The starting design was a 119-residue nanobody, modelled against a bacterial DUF4258 domain-containing protein with its CDR2 and CDR3 loops spread across a helix and the neighbouring strands. Every effect below comes from a model's assessment of a predicted interface, so structures and outcomes alike were computed, not measured.

Target: MTRIIYTVHAKERMAVRGITDQMVHEALEVPDERGIGYGSRTLAYRRFAQGRIKVVYVEEKEQIVVITVMWED

Starting nanobody: QVQLVESGGGLVQAGGSLRLSCAASGYISSITTMGWYRQAPGKERELVAGILSLLKKIYYADSVKGRFTISRDNAKNTVYLQMNSLKPEDTAVYYCAAKRLLPGYKTYWGQGTQVTVSS

Computed backbone of the complex, before any changes:
Amino acid sequence: MTRIIYTVHAKERMAVRGITDQMVHEALEVPDERGIGYGSRTLAYRRFAQGRIKVVYVEEKEQIVVITVMWED
Amino acid sequence: QVQLVESGGGLVQAGGSLRLSCAASGYISSITTMGWYRQAPGKERELVAGILSLLKKIYYADSVKGRFTISRDNAKNTVYLQMNSLKPEDTAVYYCAAKRLLPGYKTYWGQGTQVTVSS
Repeated sequence: MTRIIYTVHAKERMAVRGITDQMVHEALEVPDERGIGYGSRTLAYRRFAQGRIKVVYVEEKEQIVVITVMWED
Repeated sequence: QVQLVESGGGLVQAGGSLRLSCAASGYISSITTMGWYRQAPGKERELVAGILSLLKKIYYADSVKGRFTISRDNAKNTVYLQMNSLKPEDTAVYYCAAKRLLPGYKTYWGQGTQVTVSS
């Protein structure tokens, strides 16, 4: 089963920025837009009432590792 | 490698009901999300309802909450959209979608089924 793993950095950014696990999972499962980041990173975007978030992650064999998250507006 | 076949669309009077079905076949073990999108003429495709397995939640667009219900029969690999209290603004082509997160994100689409709600 696919697992979602958060780095310490990602969790710190989520706490400071008020971005929840639910918001991140929604962006990963049903993104409004996707993109390609630096290195092996992938971008997923999802709009909420508060604004649009950007999730930066990498794929591993059986898991997705969330590197950071941010508001884009 | 994943095939989706929709059925159940049609013409219905406002206030009526329809039930859409989407049968999934092929390599479905990696699918984490199934749901329904719709696209009206001149508008972008929008997510209507989804079963988000990793989040373990059901999503509904605000415009359909309380009127539409998504469900899944895992034994038949089929998702349903029960649409009640239909309005003319629900008129659209409805698409079943199945999503794989790993390896690599991919969305599989059905052929679409027309729903037309007359006043």

Residues are numbered sequentially, not by an antibody scheme. The binder's Thr33, in CDR1, hydrogen-bonded to the target's helical Glu29, as did the CDR2 backbone. In CDR2, binder residues Leu52, Leu55 and Tyr59 lay along that helix, while Leu54 reached target strand residues Thr2 and Ile4. In CDR3, Leu101 and Leu102 covered target Ile64, and Tyr105 rested against target Pro31 and Arg34.

The first trial combined Thr33→Val with Lys99→Ile in CDR3, and gave a better predicted binder. Valine gave up the hydrogen bond to target Glu29 and instead lay against Glu29 and Val30, while isoleucine only grazed the Val30 that lysine had touched. The binder's Thr32 and Tyr105 formed new hydrogen bonds to Glu29, although Ser53 lost its own. Nonpolar side chains may suit the surroundings of Val30, provided Glu29 finds other partners. This design became the current lead.

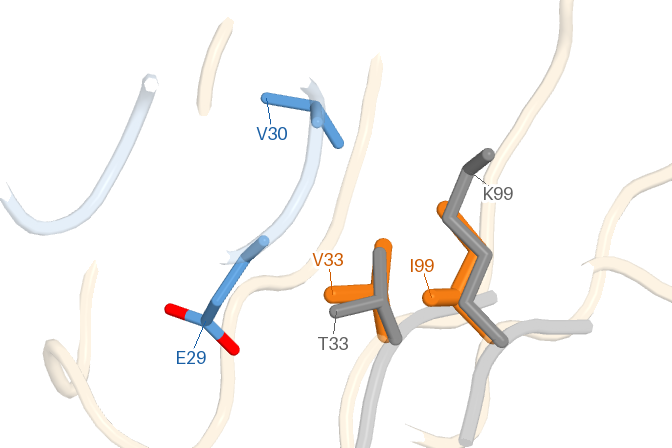
Thr33→Val and Lys99→Ile beside target Glu29 and Val30, with old side chains gray, new ones orange and target residues blue. Here and below, any dashes link polar atoms that lie close in one sampled model; the text follows the consensus of the predictions, so the two can differ.

Trial 2 made Leu55→Phe and Tyr59→Gly, for a large predicted loss. Leu55 had fitted against target Gln22 and His25, whereas Tyr59 had only brushed Glu26 and Arg46. The model could not place the variant reliably, so poor accommodation of the larger ring is only a possibility.

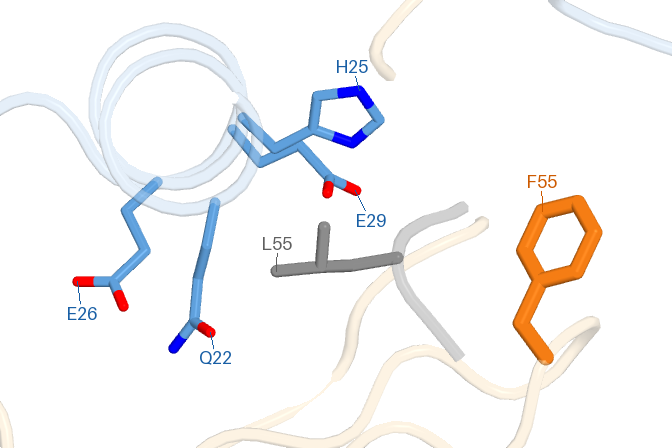
Leu55→Phe overlaid on the earlier pose, near target Gln22, His25, Glu26 and Glu29.

With Val33→His and Gly104→Ser, trial 3 ranked far worse. Histidine kept valine's contacts with target Glu29 and Val30, but serine lost the backbone hydrogen bond that glycine had made to target Glu59. The binder's Leu102 also left Glu59, and Tyr105 lost its hydrogen bond, suggesting that CDR3 had shifted.

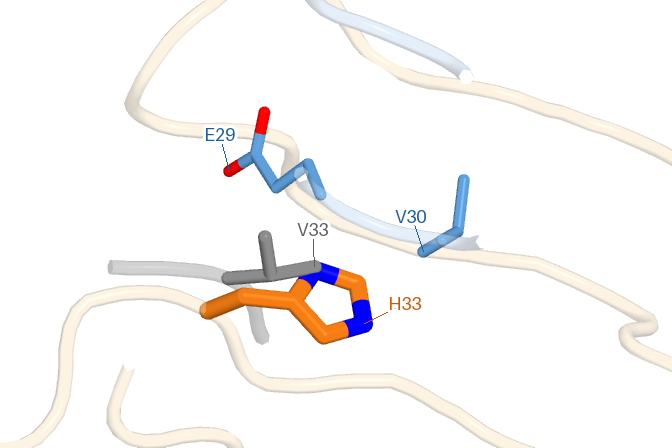
Val33→His beside target Glu29 and Val30.

Leu55→Ser and Tyr105→Trp, in trial 4, produced a much poorer predicted binder. Neither new residue held a consistent contact. Gone were leucine's fit against the target helix, tyrosine's contacts with target Pro31 and Arg34, and its hydrogen bond to the Glu29 backbone. Serine may have been too small, or tryptophan too bulky.

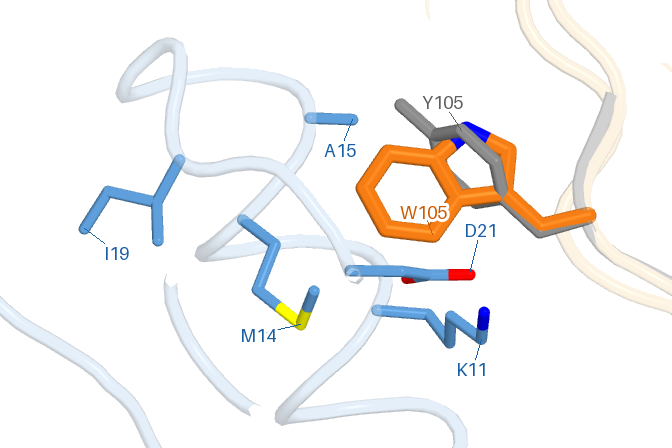
Tyr105→Trp, with the old binder overlaid on the new pose, near target Lys11, Met14, Ala15, Ile19 and Asp21.

Trial 5 introduced Leu101→Phe and Gly104→Leu, and the result ranked worse. Phenylalanine added target Ile4 and Leu28 to the existing contacts with Thr2 and Ile64. Leu104 preserved the backbone hydrogen bond, and the binder's Lys57 gained a salt bridge to target Glu26. These apparently favorable contacts do not explain the loss.

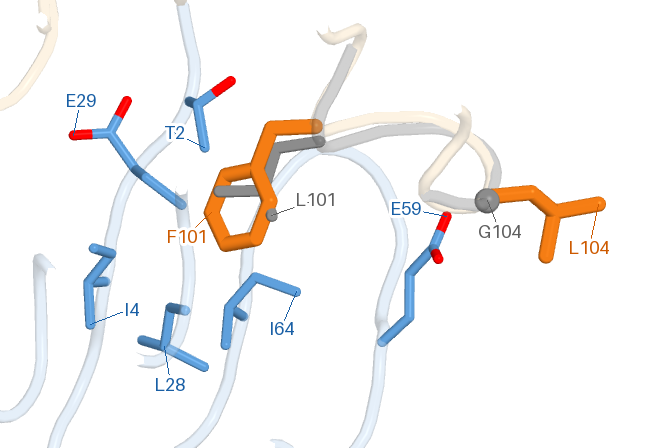
Leu101→Phe and Gly104→Leu among target Thr2, Ile4, Leu28, Glu29, Glu59 and Ile64.

The variant in trial 6, Thr32→His with Leu102→Ala, was expected to be a weaker binder. Position 32 traded its hydrogen bond to target Glu29 for one to Thr2. Leucine had spanned target Thr2, Glu59, Glu62, Gln63 and Ile64, a patch that alanine scarcely reached. The lost coverage probably outweighed the CDR2 backbone bonds regained with Glu29.

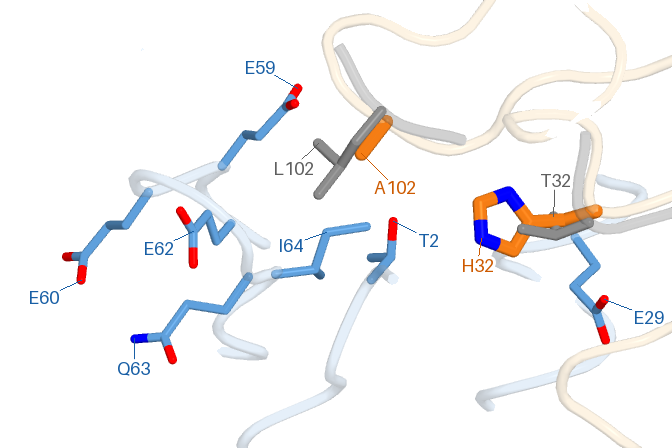
Leu102→Ala and Thr32→His near target Thr2, Glu29, Glu59, Glu62 and Ile64.

Trial 7 paired Leu55→Phe with Tyr105→Gly and ranked far worse. No dependable binding arrangement emerged. Glycine could replace neither tyrosine's ring against target Pro31 and Arg34 nor its hydroxyl group, though the mutation facing target His25 may also have contributed.

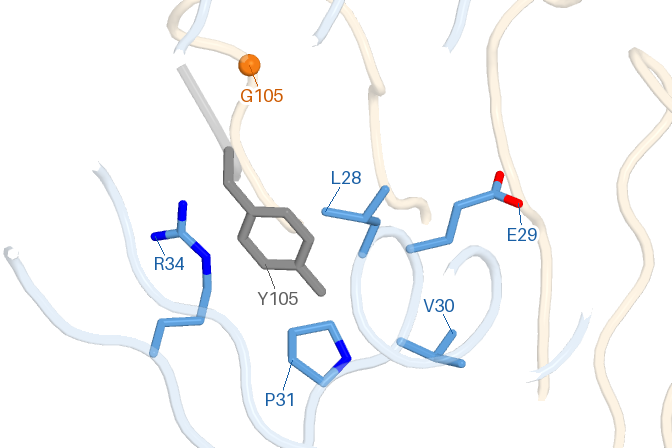
Tyr105→Gly overlaid on the earlier pose, near target Glu29, Pro31 and Arg34.

A large predicted loss followed Leu54→Asn and Leu102→Tyr in trial 8. Both leucines had touched target Thr2, with Leu102 extending to Ile64, and the variant's position was uncertain. Each mutation brought a polar group into a place held by hydrocarbon, which can be costly if the group sheds water without finding a partner.

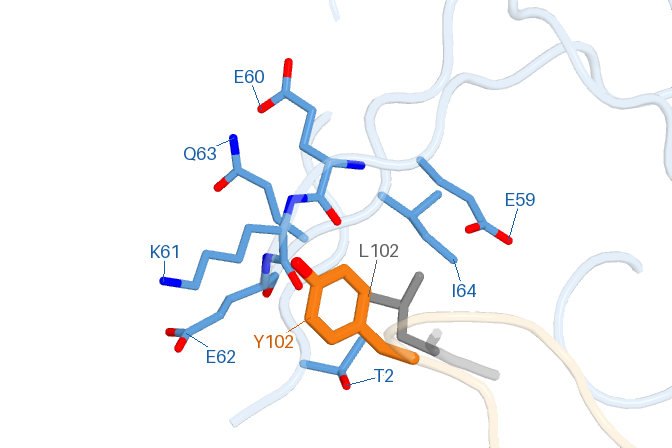
Leu102→Tyr overlaid on the earlier pose, near target Thr2, Glu59, Glu62 and Ile64.

Trial 9 tested Leu55→Asp and Gly104→Arg, giving a far poorer predicted binder. The model found no convincing complex. Aspartate put negative charge near an already acidic target helix, while arginine added bulk where the binder's backbone had met target Glu59. Either could have been disruptive.

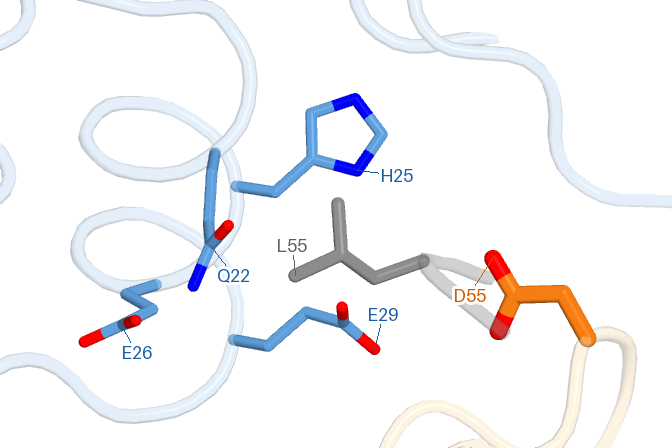
Leu55→Asp overlaid on the earlier pose, near target Gln22, His25, Glu26 and Glu29.

In trial 10, Leu52→Phe and Leu102→Phe brought a predicted gain. Leu52 had only skimmed the target helix, but phenylalanine lay against Glu26, Glu29 and Val30. Phe102 retained leucine's contacts except for target Gln63, and the binder's Leu101 now reached target Ile4. The broad rings plausibly filled the interface better, since even glutamate offers hydrocarbon surface along its side chain. Both mutations passed into the current lead.

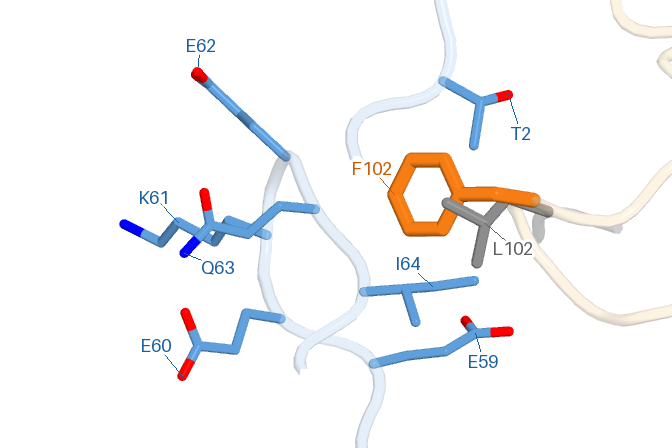
Leu102→Phe among target Thr2, Glu59, Glu62, Gln63 and Ile64.

Trial 11, with Leu54→Thr and Phe102→Ala, ranked far worse. Leu54 had been touching target Thr2, Ile4 and His25, and Phe102 had covered the patch around Ile64. The variant could not be positioned with confidence, perhaps because shortening both side chains removed too much nonpolar surface.

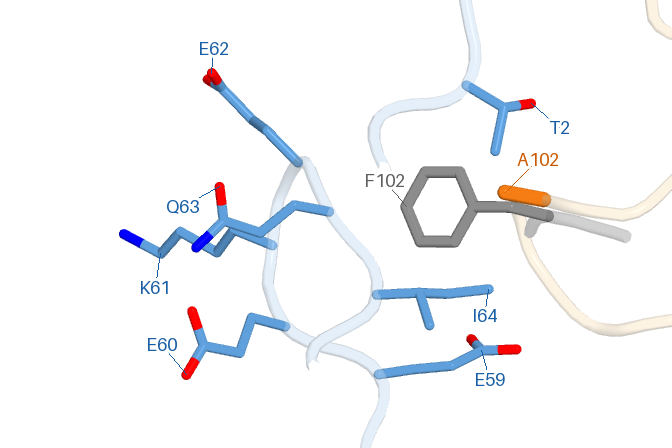
Phe102→Ala overlaid on the earlier pose, near target Thr2, Glu59, Glu62 and Ile64.

Leu55→Asn and Leu101→Tyr came together in trial 12, and the design was expected to be a much weaker binder. Its placement was unresolved. Leu101 had sat among target Ile4, Leu28, Glu29 and Ile64, a largely hydrophobic spot that may not welcome a hydroxyl-bearing ring. Asparagine also made the contact with target Gln22 and His25 more polar, if it survived at all.

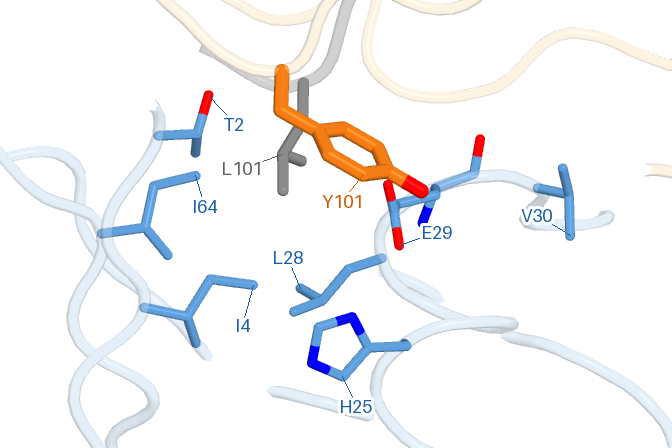
Leu101→Tyr overlaid on the earlier pose, near target Ile4, Leu28, Glu29 and Ile64.

Trial 13 made Ser53→Phe and Tyr59→Leu, and the design ranked better. Position 53 had no lasting contact with the target before or after. Leucine kept tyrosine's contact with target Glu26 and added Gln22, one helical turn away. That fit may explain the gain, although an indirect effect of Phe53 on CDR2 cannot be excluded. The pair joined the current lead.

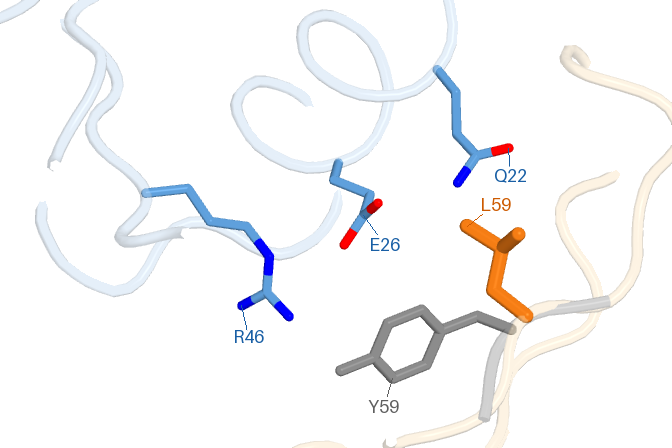
Tyr59→Leu beside target Gln22, Glu26 and Arg46.

For Leu54→Ile and Leu55→Lys, in trial 14, the predicted loss was large. The leucines had met target Thr2 and the Gln22–His25 pair, respectively, and the variant had no trustworthy placement. Isoleucine branches closer to the backbone and lysine adds charge, so altered shape or polarity could have been responsible.

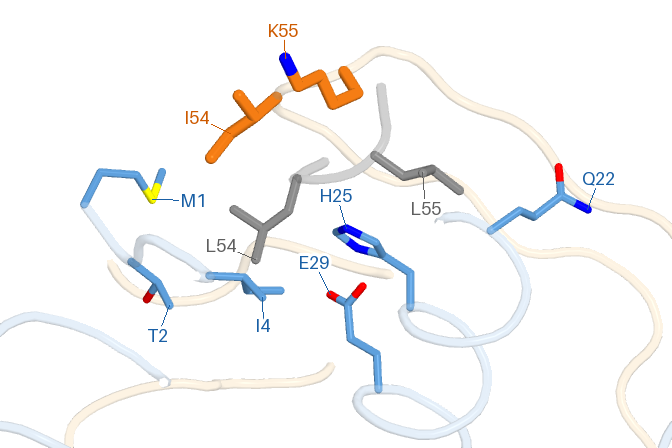
Leu54→Ile and Leu55→Lys overlaid on the earlier pose, near target Thr2, Ile4, Gln22 and His25.

Trial 15 used Leu54→Arg and Leu55→Val, yielding a poorer predicted binder. Arginine hydrogen-bonded to the backbone of target Thr2 and lay against Ile4. The shorter valine kept target His25 but lost Gln22, as did the binder's Leu59, and Leu101 slipped from target Ile4. The new bond apparently did not compensate for the looser fit.

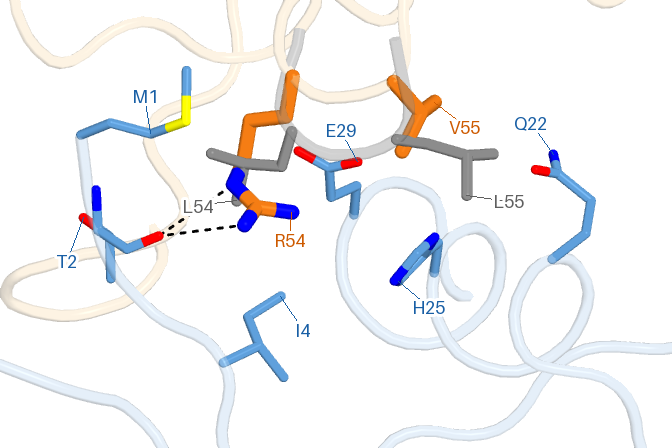
Leu54→Arg and Leu55→Val near target Thr2, Ile4, Gln22 and His25.

Pro103→Ala and Tyr105→Met ranked far worse in trial 16. The model did not settle on a complex. Proline had made only a glancing contact with target Glu59 but may have stiffened CDR3, while methionine lacked both the ring and the hydroxyl that tyrosine presented to target Glu29, Pro31 and Arg34.

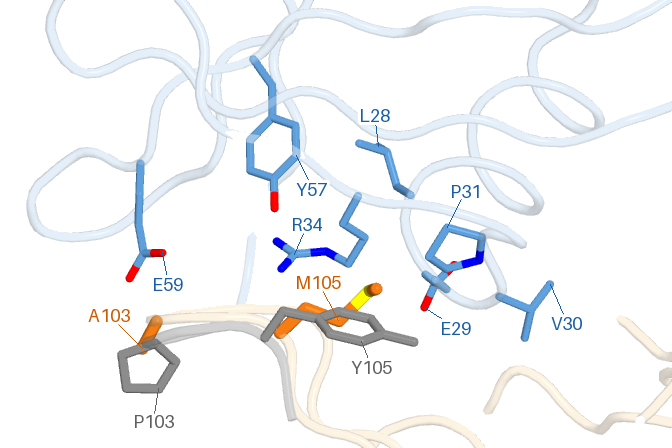
Tyr105→Met and Pro103→Ala overlaid on the earlier pose, near target Glu29, Pro31, Arg34 and Glu59.

Trial 17 combined Phe102→Arg with Tyr105→Phe, and the outcome was a large predicted loss. The binding geometry was again uncertain. Arginine might seem suited to target Glu59 and Glu62, but it replaced a ring that also covered Thr2 and Ile64. Phe105 lacked the hydroxyl that had presumably bonded to the target's Glu29 backbone. The two effects could not be separated.

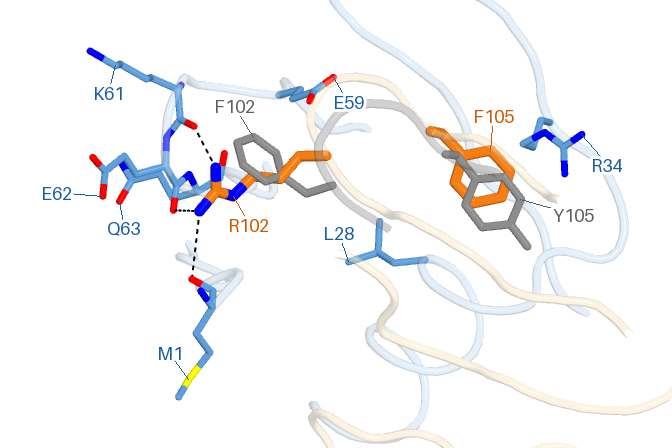
Phe102→Arg and Tyr105→Phe near target Arg34, Glu59, Lys61 and Glu62.

The best design overall was that of trial 13, carrying Thr33→Val, Leu52→Phe, Ser53→Phe, Tyr59→Leu, Lys99→Ile and Leu102→Phe. It ranked far better than the start, and its interface was predicted with confidence.

Final nanobody: QVQLVESGGGLVQAGGSLRLSCAASGYISSITVMGWYRQAPGKERELVAGIFFLLKKILYADSVKGRFTISRDNAKNTVYLQMNSLKPEDTAVYYCAAIRLFPGYKTYWGQGTQVTVSS

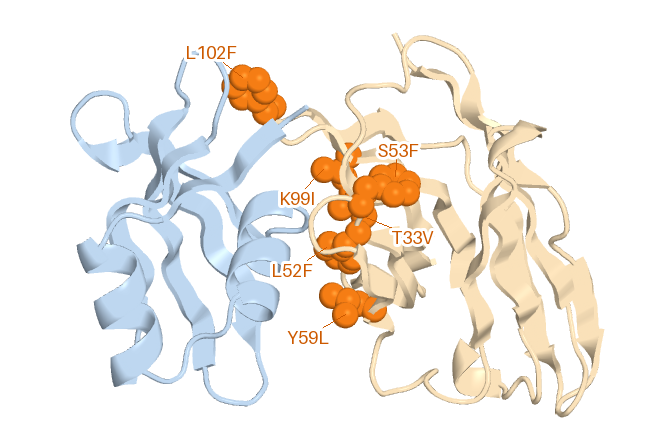
The final complex, with the target pale blue, the binder pale orange and side chains that differ from the start as orange spheres.

For this target, the predictions favor nonpolar coverage held in place by a few hydrogen bonds, despite the many glutamates at the site. Along the target helix, they favor the binder's Phe52 over Glu26, Glu29 and Val30, with Leu55 and Leu59 near Gln22, and Val33 and Ile99 beside Glu29. Toward the strands, they favor Leu54 at target Thr2, Leu101 among Ile4, Leu28 and Ile64, and Phe102 across Ile64 and the adjoining loop. The polar anchors are the binder's Thr32 and Tyr105, both bonded to target Glu29, and the Gly104 backbone, bonded to target Glu59.

The predictions argue against shrinking position 102 or making it polar, and against enlarging Leu101. Every variant that replaced Leu54, Leu55, Gly104 or Tyr105 also ranked worse, including those that introduced charges. Because mutations always came in pairs, these preferences describe combinations more securely than any single residue.